# Mutations at the interface of a minibinder and a phosphotransferase IIB subunit

The starting design was a 93-residue helical minibinder that lay against its target, a bacterial phosphotransferase system lactose/cellobiose-specific IIB subunit, mainly through its first two helices. All structures and outcomes described here were computed, and none was checked by experiment.

Target sequence: MKKILVACGTGMATSTMISEKIKGILEEKGIDCVINQCILSEIASNASNVDLIVTSMRVDEEYNAPVLLGTAFLTGINEEEATEKLLEILS

Starting binder sequence: SRRRQVLNLMESAFEELEDMIENAESPRELHRELKAWREEMEDIRETVEENVKTPEDRLLLKLLEGFLDKLDKTIEEVEKLVEENGGGEGNHN

Predicted starting complex, target first:
Amino acid sequence: MKKILVACGTGMATSTMISEKIKGILEEKGIDCVINQCILSEIASNASNVDLIVTSMRVDEEYNAPVLLGTAFLTGINEEEATEKLLEILS
Amino acid sequence: SRRRQVLNLMESAFEELEDMIENAESPRELHRELKAWREEMEDIRETVEENVKTPEDRLLLKLLEGFLDKLDKTIEEVEKLVEENGGGEGNHN
């Protein structure tokens, strides 16, 4: 069971689209996951015991888990590369 | 199709902006949320601009620019509301 935190700004549409895309990728690969969402300012308080943090924008802060920029899952640009990184981190 | 995905994304963003305006609890809260969203969407626009390759990428960039323009205008309107009224929020502890 992989625990993923998707952190976005205010837009529910962006967080939902990123979350749904990641869920679809992991289901196709047979990787069991739980995805939670939060706003960017709440990452630190929500990042305990997560395997990966996916953000909708570039962030400078360090957390107790790897951070992956999730823009590709939203826009479709460089999605193959982002998928490879996602799977590598969660392997 | 990729074009359909781009259009759906931006349609959802515009609809969500209208919903946020309609359902805001206060002008100050709306302002804070809009400013945070503006920062996020500008970073997305920059990322798209840096990686433009296809006509669909150019369409997305154009739609993002239009969304940011509307967002900026909305923020300006909310700022005027907060300043002009002092709002109920400005008068309670």
């Amino acid at each position: 069971m992989k625990k993923i935190l998707v952190a976005c700004g205010t837009g529910m549409a962006t967080s939902t689209m990123i979350s749904e895309k990641i869920k679809g990728i992991l289901e196709e690969k047979g990787i069991d996951c739980v995805i939670n969402q939060c706003i960017l300012s709440e990452i630190a308080s929500n990042a305990s015991n997560v395997d990966l943090i996916v953000t909708s924008m570039r962030v400078d802060e360090e957390y107790n888990a790897p951070v992956l920029l999730g823009t590709a899952f939203l826009t479709g640009i460089n999605e193959e590369e982002a998928t490879e990184k996602l799977l590598e981190i969660l392997s | 199709s990729r074009r359909r995905q781009v259009l759906n994304l931006m349609e959802s963003a515009f609809e969500e902006l209208e919903d946020m305006i309609e359902n805001a609890e206060s002008p100050r809260e709306l302002h804070r949320e809009l400013k945070a969203w503006r920062e996020e969407m500008e970073d997305i626009r920059e990322t798209v601009e840096e990686n433009v390759k296809t006509p669909e990428d150019r369409l997305l960039l154009k739609l993002l620019e239009g969304f940011l323009d509307k967002l900026d205008k909305t923020i300006e309107e909310v700022e005027k509301l907060v300043e002009e009224n002092g709002g109920g929020e400005g008068n309670h502890n």

Binder residues E16, M20, E33, W37 and E40 surrounded the target's G9–A13 segment, where a loop runs into a helix. Further along helix 2, binder D43, E46 and E50 formed salt bridges with target R58. Binder L9, V48, D57 and L60 met a largely nonpolar surface made of target M17, L74, T75 and I77.

Each design was made from, and compared with, the best one so far, called the template. Residues below belong to the binder unless marked as the target's.

## 1. E33D

E33, in helix 2, lay against target T10 and hydrogen-bonded to it through its own backbone. Shortening it to aspartate left the design about as likely to bind, by the model, and the template stayed. D33 still touched target T10, although the hydrogen bond and M20's contact with that threonine disappeared. Neither seemed essential.

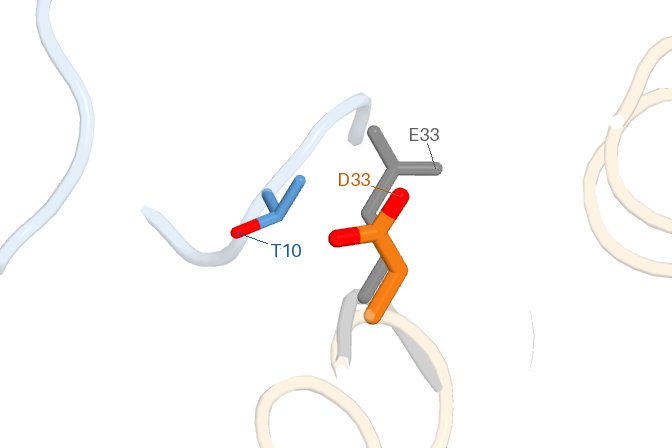
E33D beside target T10, with the old side chain in gray, the new one in orange and target residues in blue. The close-ups each come from a single predicted structure, whose polar contacts are dashed; some don't hold up in repeat predictions, and the text doesn't count them.

## 2. E16N

E16, in helix 1, rested on target G11 and M12 and hydrogen-bonded to the backbone of target M12 and A13. With asparagine there, the design was expected to be a much weaker binder and was dropped.

N16 touched only target A13, and both M20 and E33 lost hold of target T10. The first turn of a helix exposes backbone NH groups that suit a carboxylate, and the shorter, neutral asparagine probably could not serve them as glutamate had.

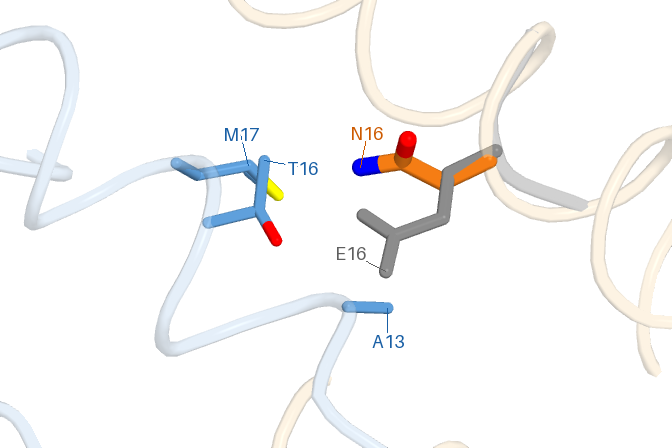
E16N with target A13, T16 and M17, the old binder overlaid on the new pose.

## 3. I44V

I44, in helix 2, only grazed target S56, T71, L74 and T75. Trimming it to valine made binding less likely, by the model, so the isoleucine stayed.

V44 packed against target L74 and T75, but the binder shifted. W37 and M41 found new contacts, while E16 lost its contact with target G11 and its hold on target M12. The extra carbon of isoleucine may have acted as a spacer that kept E16 in position.

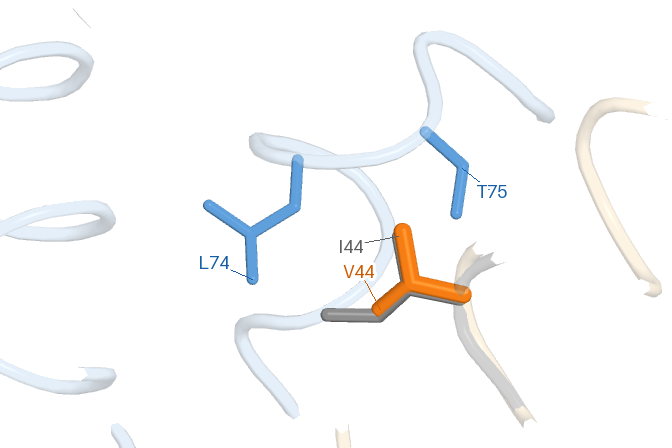
I44V with target L74 and T75, the old binder overlaid on the new pose.

## 4. L9Q, E16Q and E33A

L9, in helix 1, packed against target M17 and L74, E16 bonded to the backbone of target M12 and A13, and E33 touched target T10. The triple mutant was far less likely to bind, by the model, and was discarded.

No reliable pose emerged. A polar group on a nonpolar patch and the loss of the charge at position 16 were both plausible causes, but their effects could not be separated.

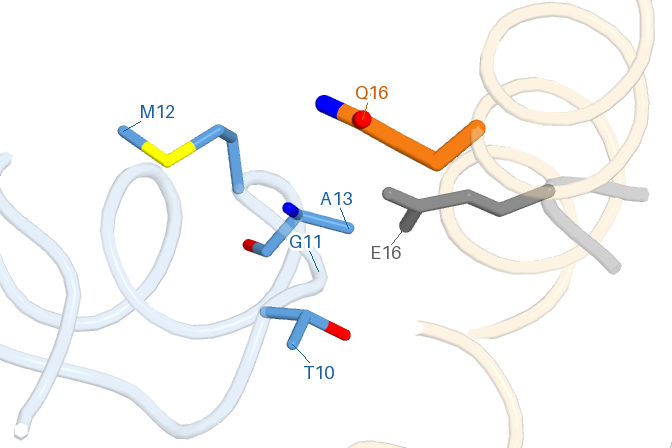
E16Q with target T10, G11, M12 and A13.

## 5. E33V

Here valine replaced E33, with its packing and backbone hydrogen bond to target T10. Expected binding strength was essentially unchanged, and the template was kept. V33 retained the packing without the bond. Since aspartate and valine were both tolerated, this position appeared to need no particular charge.

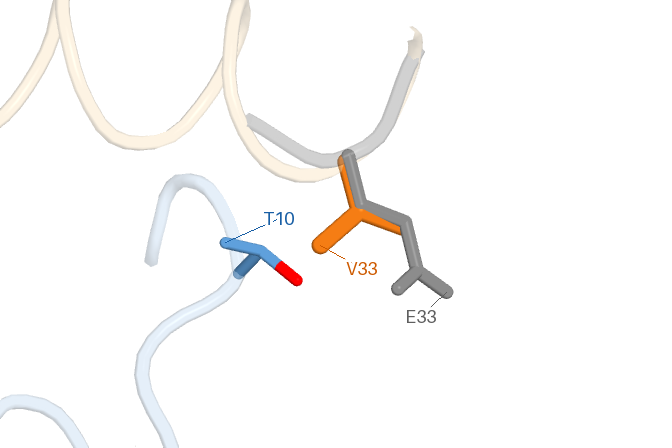
E33V beside target T10.

## 6. S12D, E40R and D57E

S12, in helix 1, brushed target A13 and M17, and D57, in helix 3, leaned on target I77. E40, in helix 2, packed against target G9 and S56, hydrogen-bonding to the backbone of the glycine and to the serine. A much weaker binder was expected from these mutations, and none was kept.

The model could not place the binder with confidence. Reversing the charge and adding bulk at the closely held position 40 was a likely cause, though it was not tested alone.

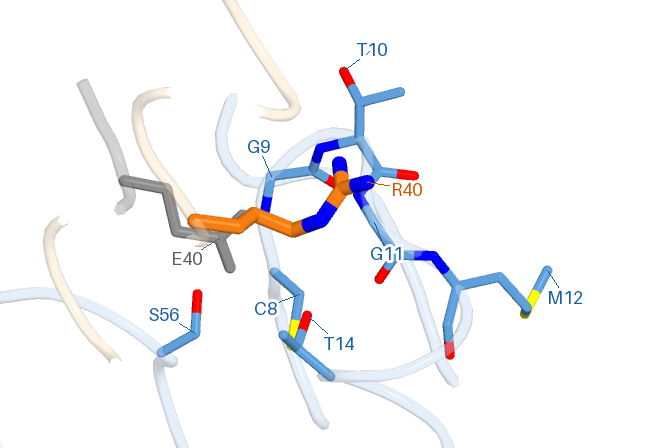
E40R with target C8 through M12, T14 and S56, the variant overlaid on the earlier design's pose.

## 7. N51Y

N51, late in helix 2, touched target I77 and hydrogen-bonded to target N78. The tyrosine variant was less likely to bind, by the model, and was set aside. Y51 kept the contact with target I77 but lost the bond, suggesting that a compact polar group suited this loop better than a large ring.

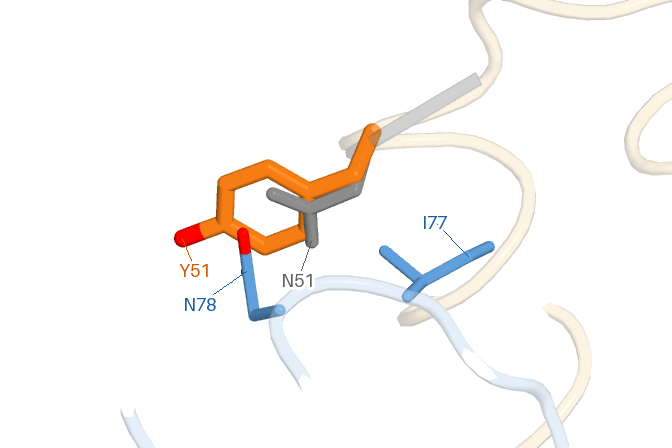
N51Y with target I77 and N78.

## 8. D43N

D43, in helix 2, packed against target M57 and R58, and formed both a salt bridge with the arginine and a hydrogen bond to its backbone. Asparagine, nearly the same shape but neutral, gave what was expected to be a far weaker binder. The template was unchanged.

N43 made only glancing contact with target M57, and the salt bridges from E46 and E50 vanished too. The aspartate's charge probably held target R58 where the two glutamates could reach it.

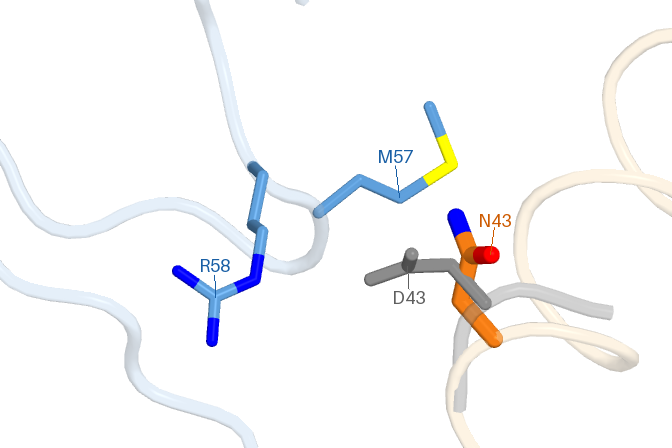
D43N with target M57 and R58.

## 9. E16R, T47E and D57Y

E16 bonded to the backbone of target M12 and A13, T47 in helix 2 rested on target T71, and D57 touched target I77. Together the mutations made binding much less likely, by the model, and they were dropped.

There was no dependable pose to inspect. Losing E16 had already been costly in design 2, but the other two mutations may also have contributed.

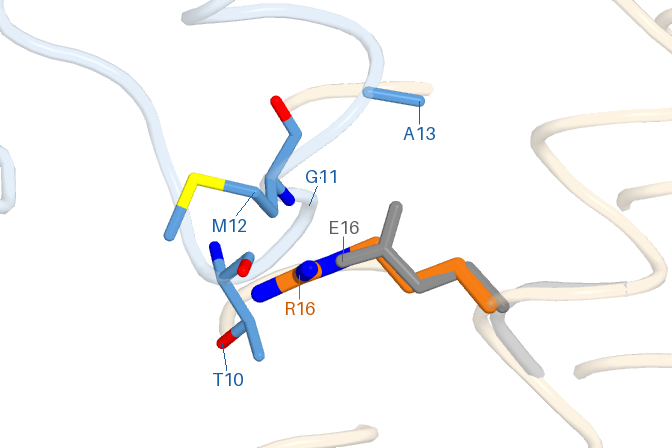
E16R with target T10, G11, M12 and A13, the variant overlaid on the earlier design's pose.

## 10. R2Y, I44Y and L60F

R2, in helix 1, hydrogen-bonded to the backbone of target T75 and touched target G76. I44 lay loosely over target S56, T71, L74 and T75, and L60, in helix 3, packed on target T75. With aromatic rings at all three positions, the design was expected to be a much weaker binder and was not retained.

Its placement was uncertain. Crowding around target T75 was one possible explanation, with no single mutation identifiable as the cause.

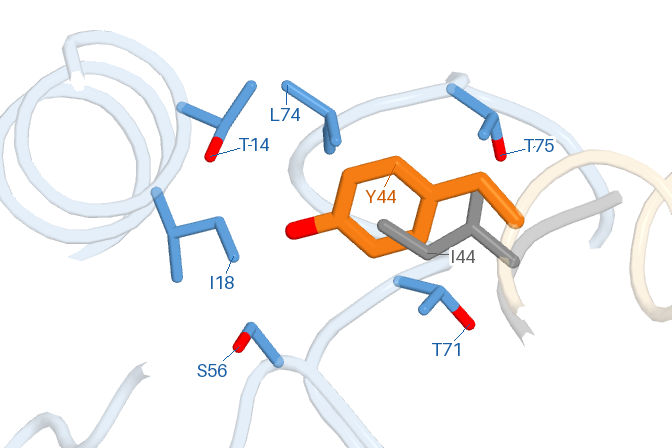
I44Y with target T14, I18, S56, T71, L74 and T75.

## 11. Q5R

Q5, near the start of helix 1, had no consistent contact with the target. Arginine in its place was expected to make a stronger binder, and this design became the template.

R5 formed a salt bridge with target E79 and a hydrogen bond to the backbone of target F73. These links apparently outweighed both its closeness to the positive target K21 and the loss of N51's contact with target I77. The long, charged side chain reached partners that glutamine had left unused.

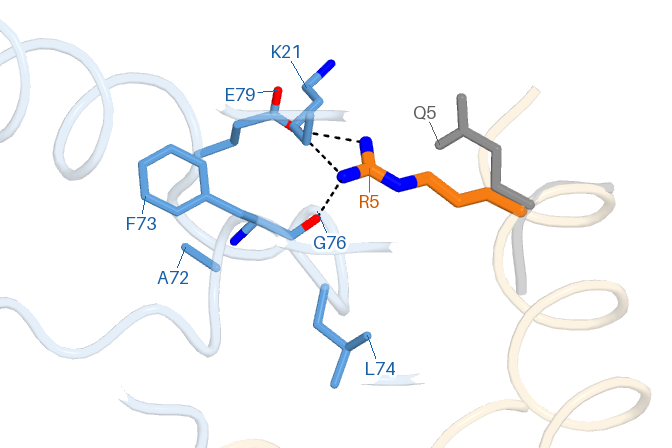
Q5R with target K21, A72, F73, L74, G76 and E79.

## 12. S26R, A36I and T47V

S26 sat in a loop with no lasting target contact. In helix 2, A36 just reached target T10, and T47 rested on target T71. The design was more likely to bind, by the model, than the Q5R template and replaced it, carrying all three mutations forward.

I36 packed against target G9, and V47 against target R58, L69 and T71, while R26 still made no steady contact. Added nonpolar packing along helix 2 was a reasonable explanation, although no mutation could be credited individually.

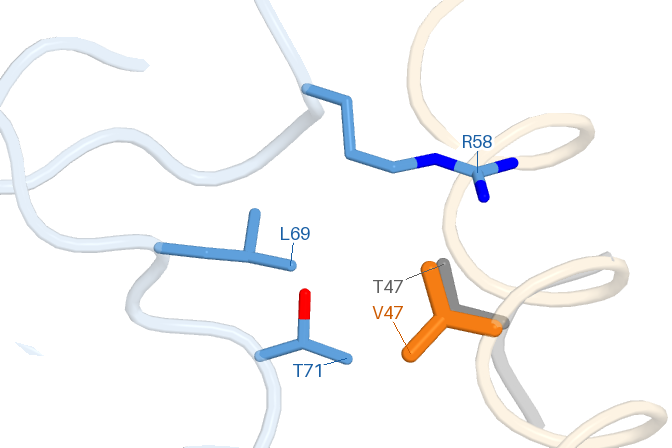
T47V with target R58, L69 and T71.

## 13. E46P, V48T and L60M

In helix 2, E46 formed a salt bridge with target R58 and V48 touched target I77, while L60 packed on target T75. By the model, this combination was far less likely to bind, and the template stood.

No convincing pose was found. Proline removes the charge and tends to break helices, and threonine adds polarity to a nonpolar contact, so several causes were possible.

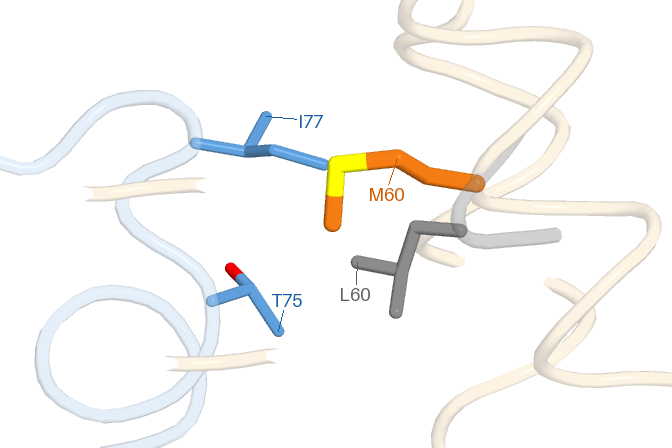
L60M with target T75 and I77, the variant overlaid on the earlier design's pose.

## 14. E16R, M20Q and W37F

All three original residues met the same target segment: E16 at G11 through A13, M20 (helix 1) at T10, and W37 (helix 2) at T10 and G11. The mutant was expected to be a much weaker binder and was discarded.

R16 bonded to the backbone of target G11 in place of target M12 and A13. F37 packed on target M12, which Q20 only skimmed. E40 also lost its packing on target G9, and D43 its packing on target R58. The mutations seemed jointly to have unseated the binder from the loop, despite new contacts along helix 1.

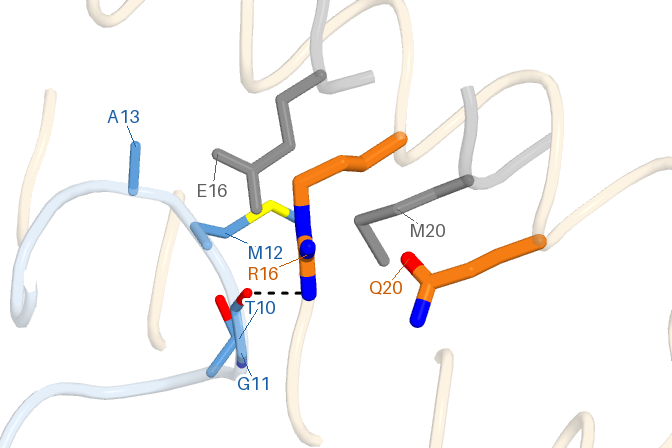
E16R and M20Q with target T10, G11, M12 and A13.

## 15. W37M

W37 covered target T10 and G11. Changing it alone to methionine made binding far less likely, by the model, so the tryptophan stayed.

M37 hardly reached target T10. E16 lost both hydrogen bonds to the target backbone, and E33 lost its own bond, while new contacts by R2 and R5 evidently did not compensate. The broad, rigid ring probably fitted against the glycine-rich loop and kept it aligned with E16.

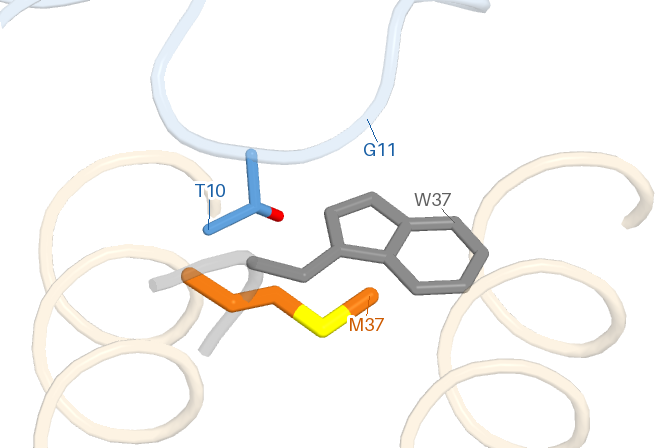
W37M with target T10 and G11.

## 16. D43Y, V47W and L60V

D43 touched target M57 and held target R58, V47 packed against target R58, L69 and T71, and L60 lay on target T75. The expected result was a weaker binder, and the mutations were not kept.

Y43 packed on target M57, R58 and L69. W47 hydrogen-bonded to target T71 and reached target A72 and I77, and V60 touched target T75 and I77. However, every salt bridge to target R58 was gone, as in design 8. The added packing probably did not repay that loss, though the three effects were not isolated.

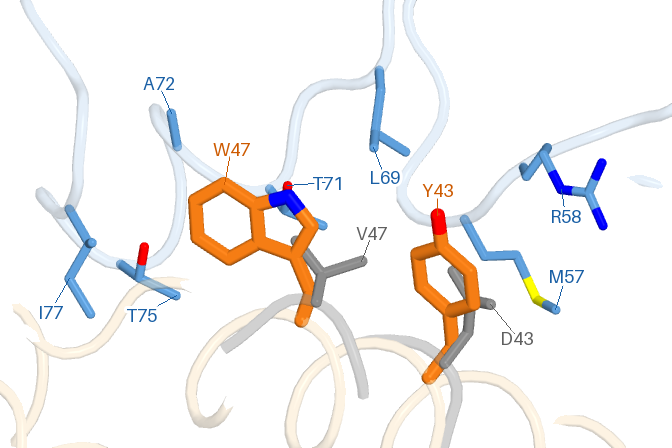
V47W and D43Y with target M57, R58, L69, T71, A72, T75 and I77.

## The final design

Design 12 was the best overall, carrying Q5R, S26R, A36I and T47V. It was expected to be a much stronger binder than the starting design, and its interface was predicted with confidence.

Final binder sequence: SRRRRVLNLMESAFEELEDMIENAERPRELHRELKIWREEMEDIREVVEENVKTPEDRLLLKLLEGFLDKLDKTIEEVEKLVEENGGGEGNHN

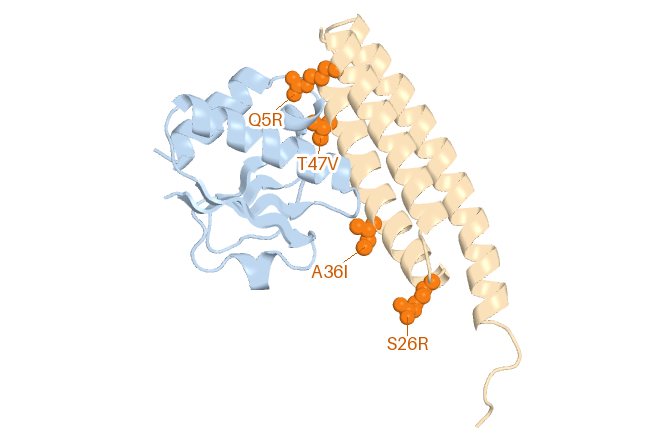
The whole final complex, with the target in pale blue, the binder in pale orange and side chains that differ from the start as orange spheres.

## What the target wants from a binder

The predictions favored a close hold on the target's G9–A13 segment: glutamate at binder position 16 for the exposed backbone, and tryptophan at 37 against the loop. E40 bridged target G9 and S56, though it was never mutated alone. Target R58 called for a negative charge at binder position 43, supported by E46 and E50.

Toward the edge, the model preferred arginine at 5, reaching target F73 and E79, and asparagine at 51 for target N78. Isoleucine was favored over valine at 44. Nonpolar side chains at 9, 36, 47, 48 and 60 completed the packing, with support only from combined mutations. Position 33 tolerated both acidic and nonpolar residues.

The predictions argued against neutralizing E16 or D43, shrinking W37 or I44, and trading hydrogen bonds or salt bridges for aromatic bulk.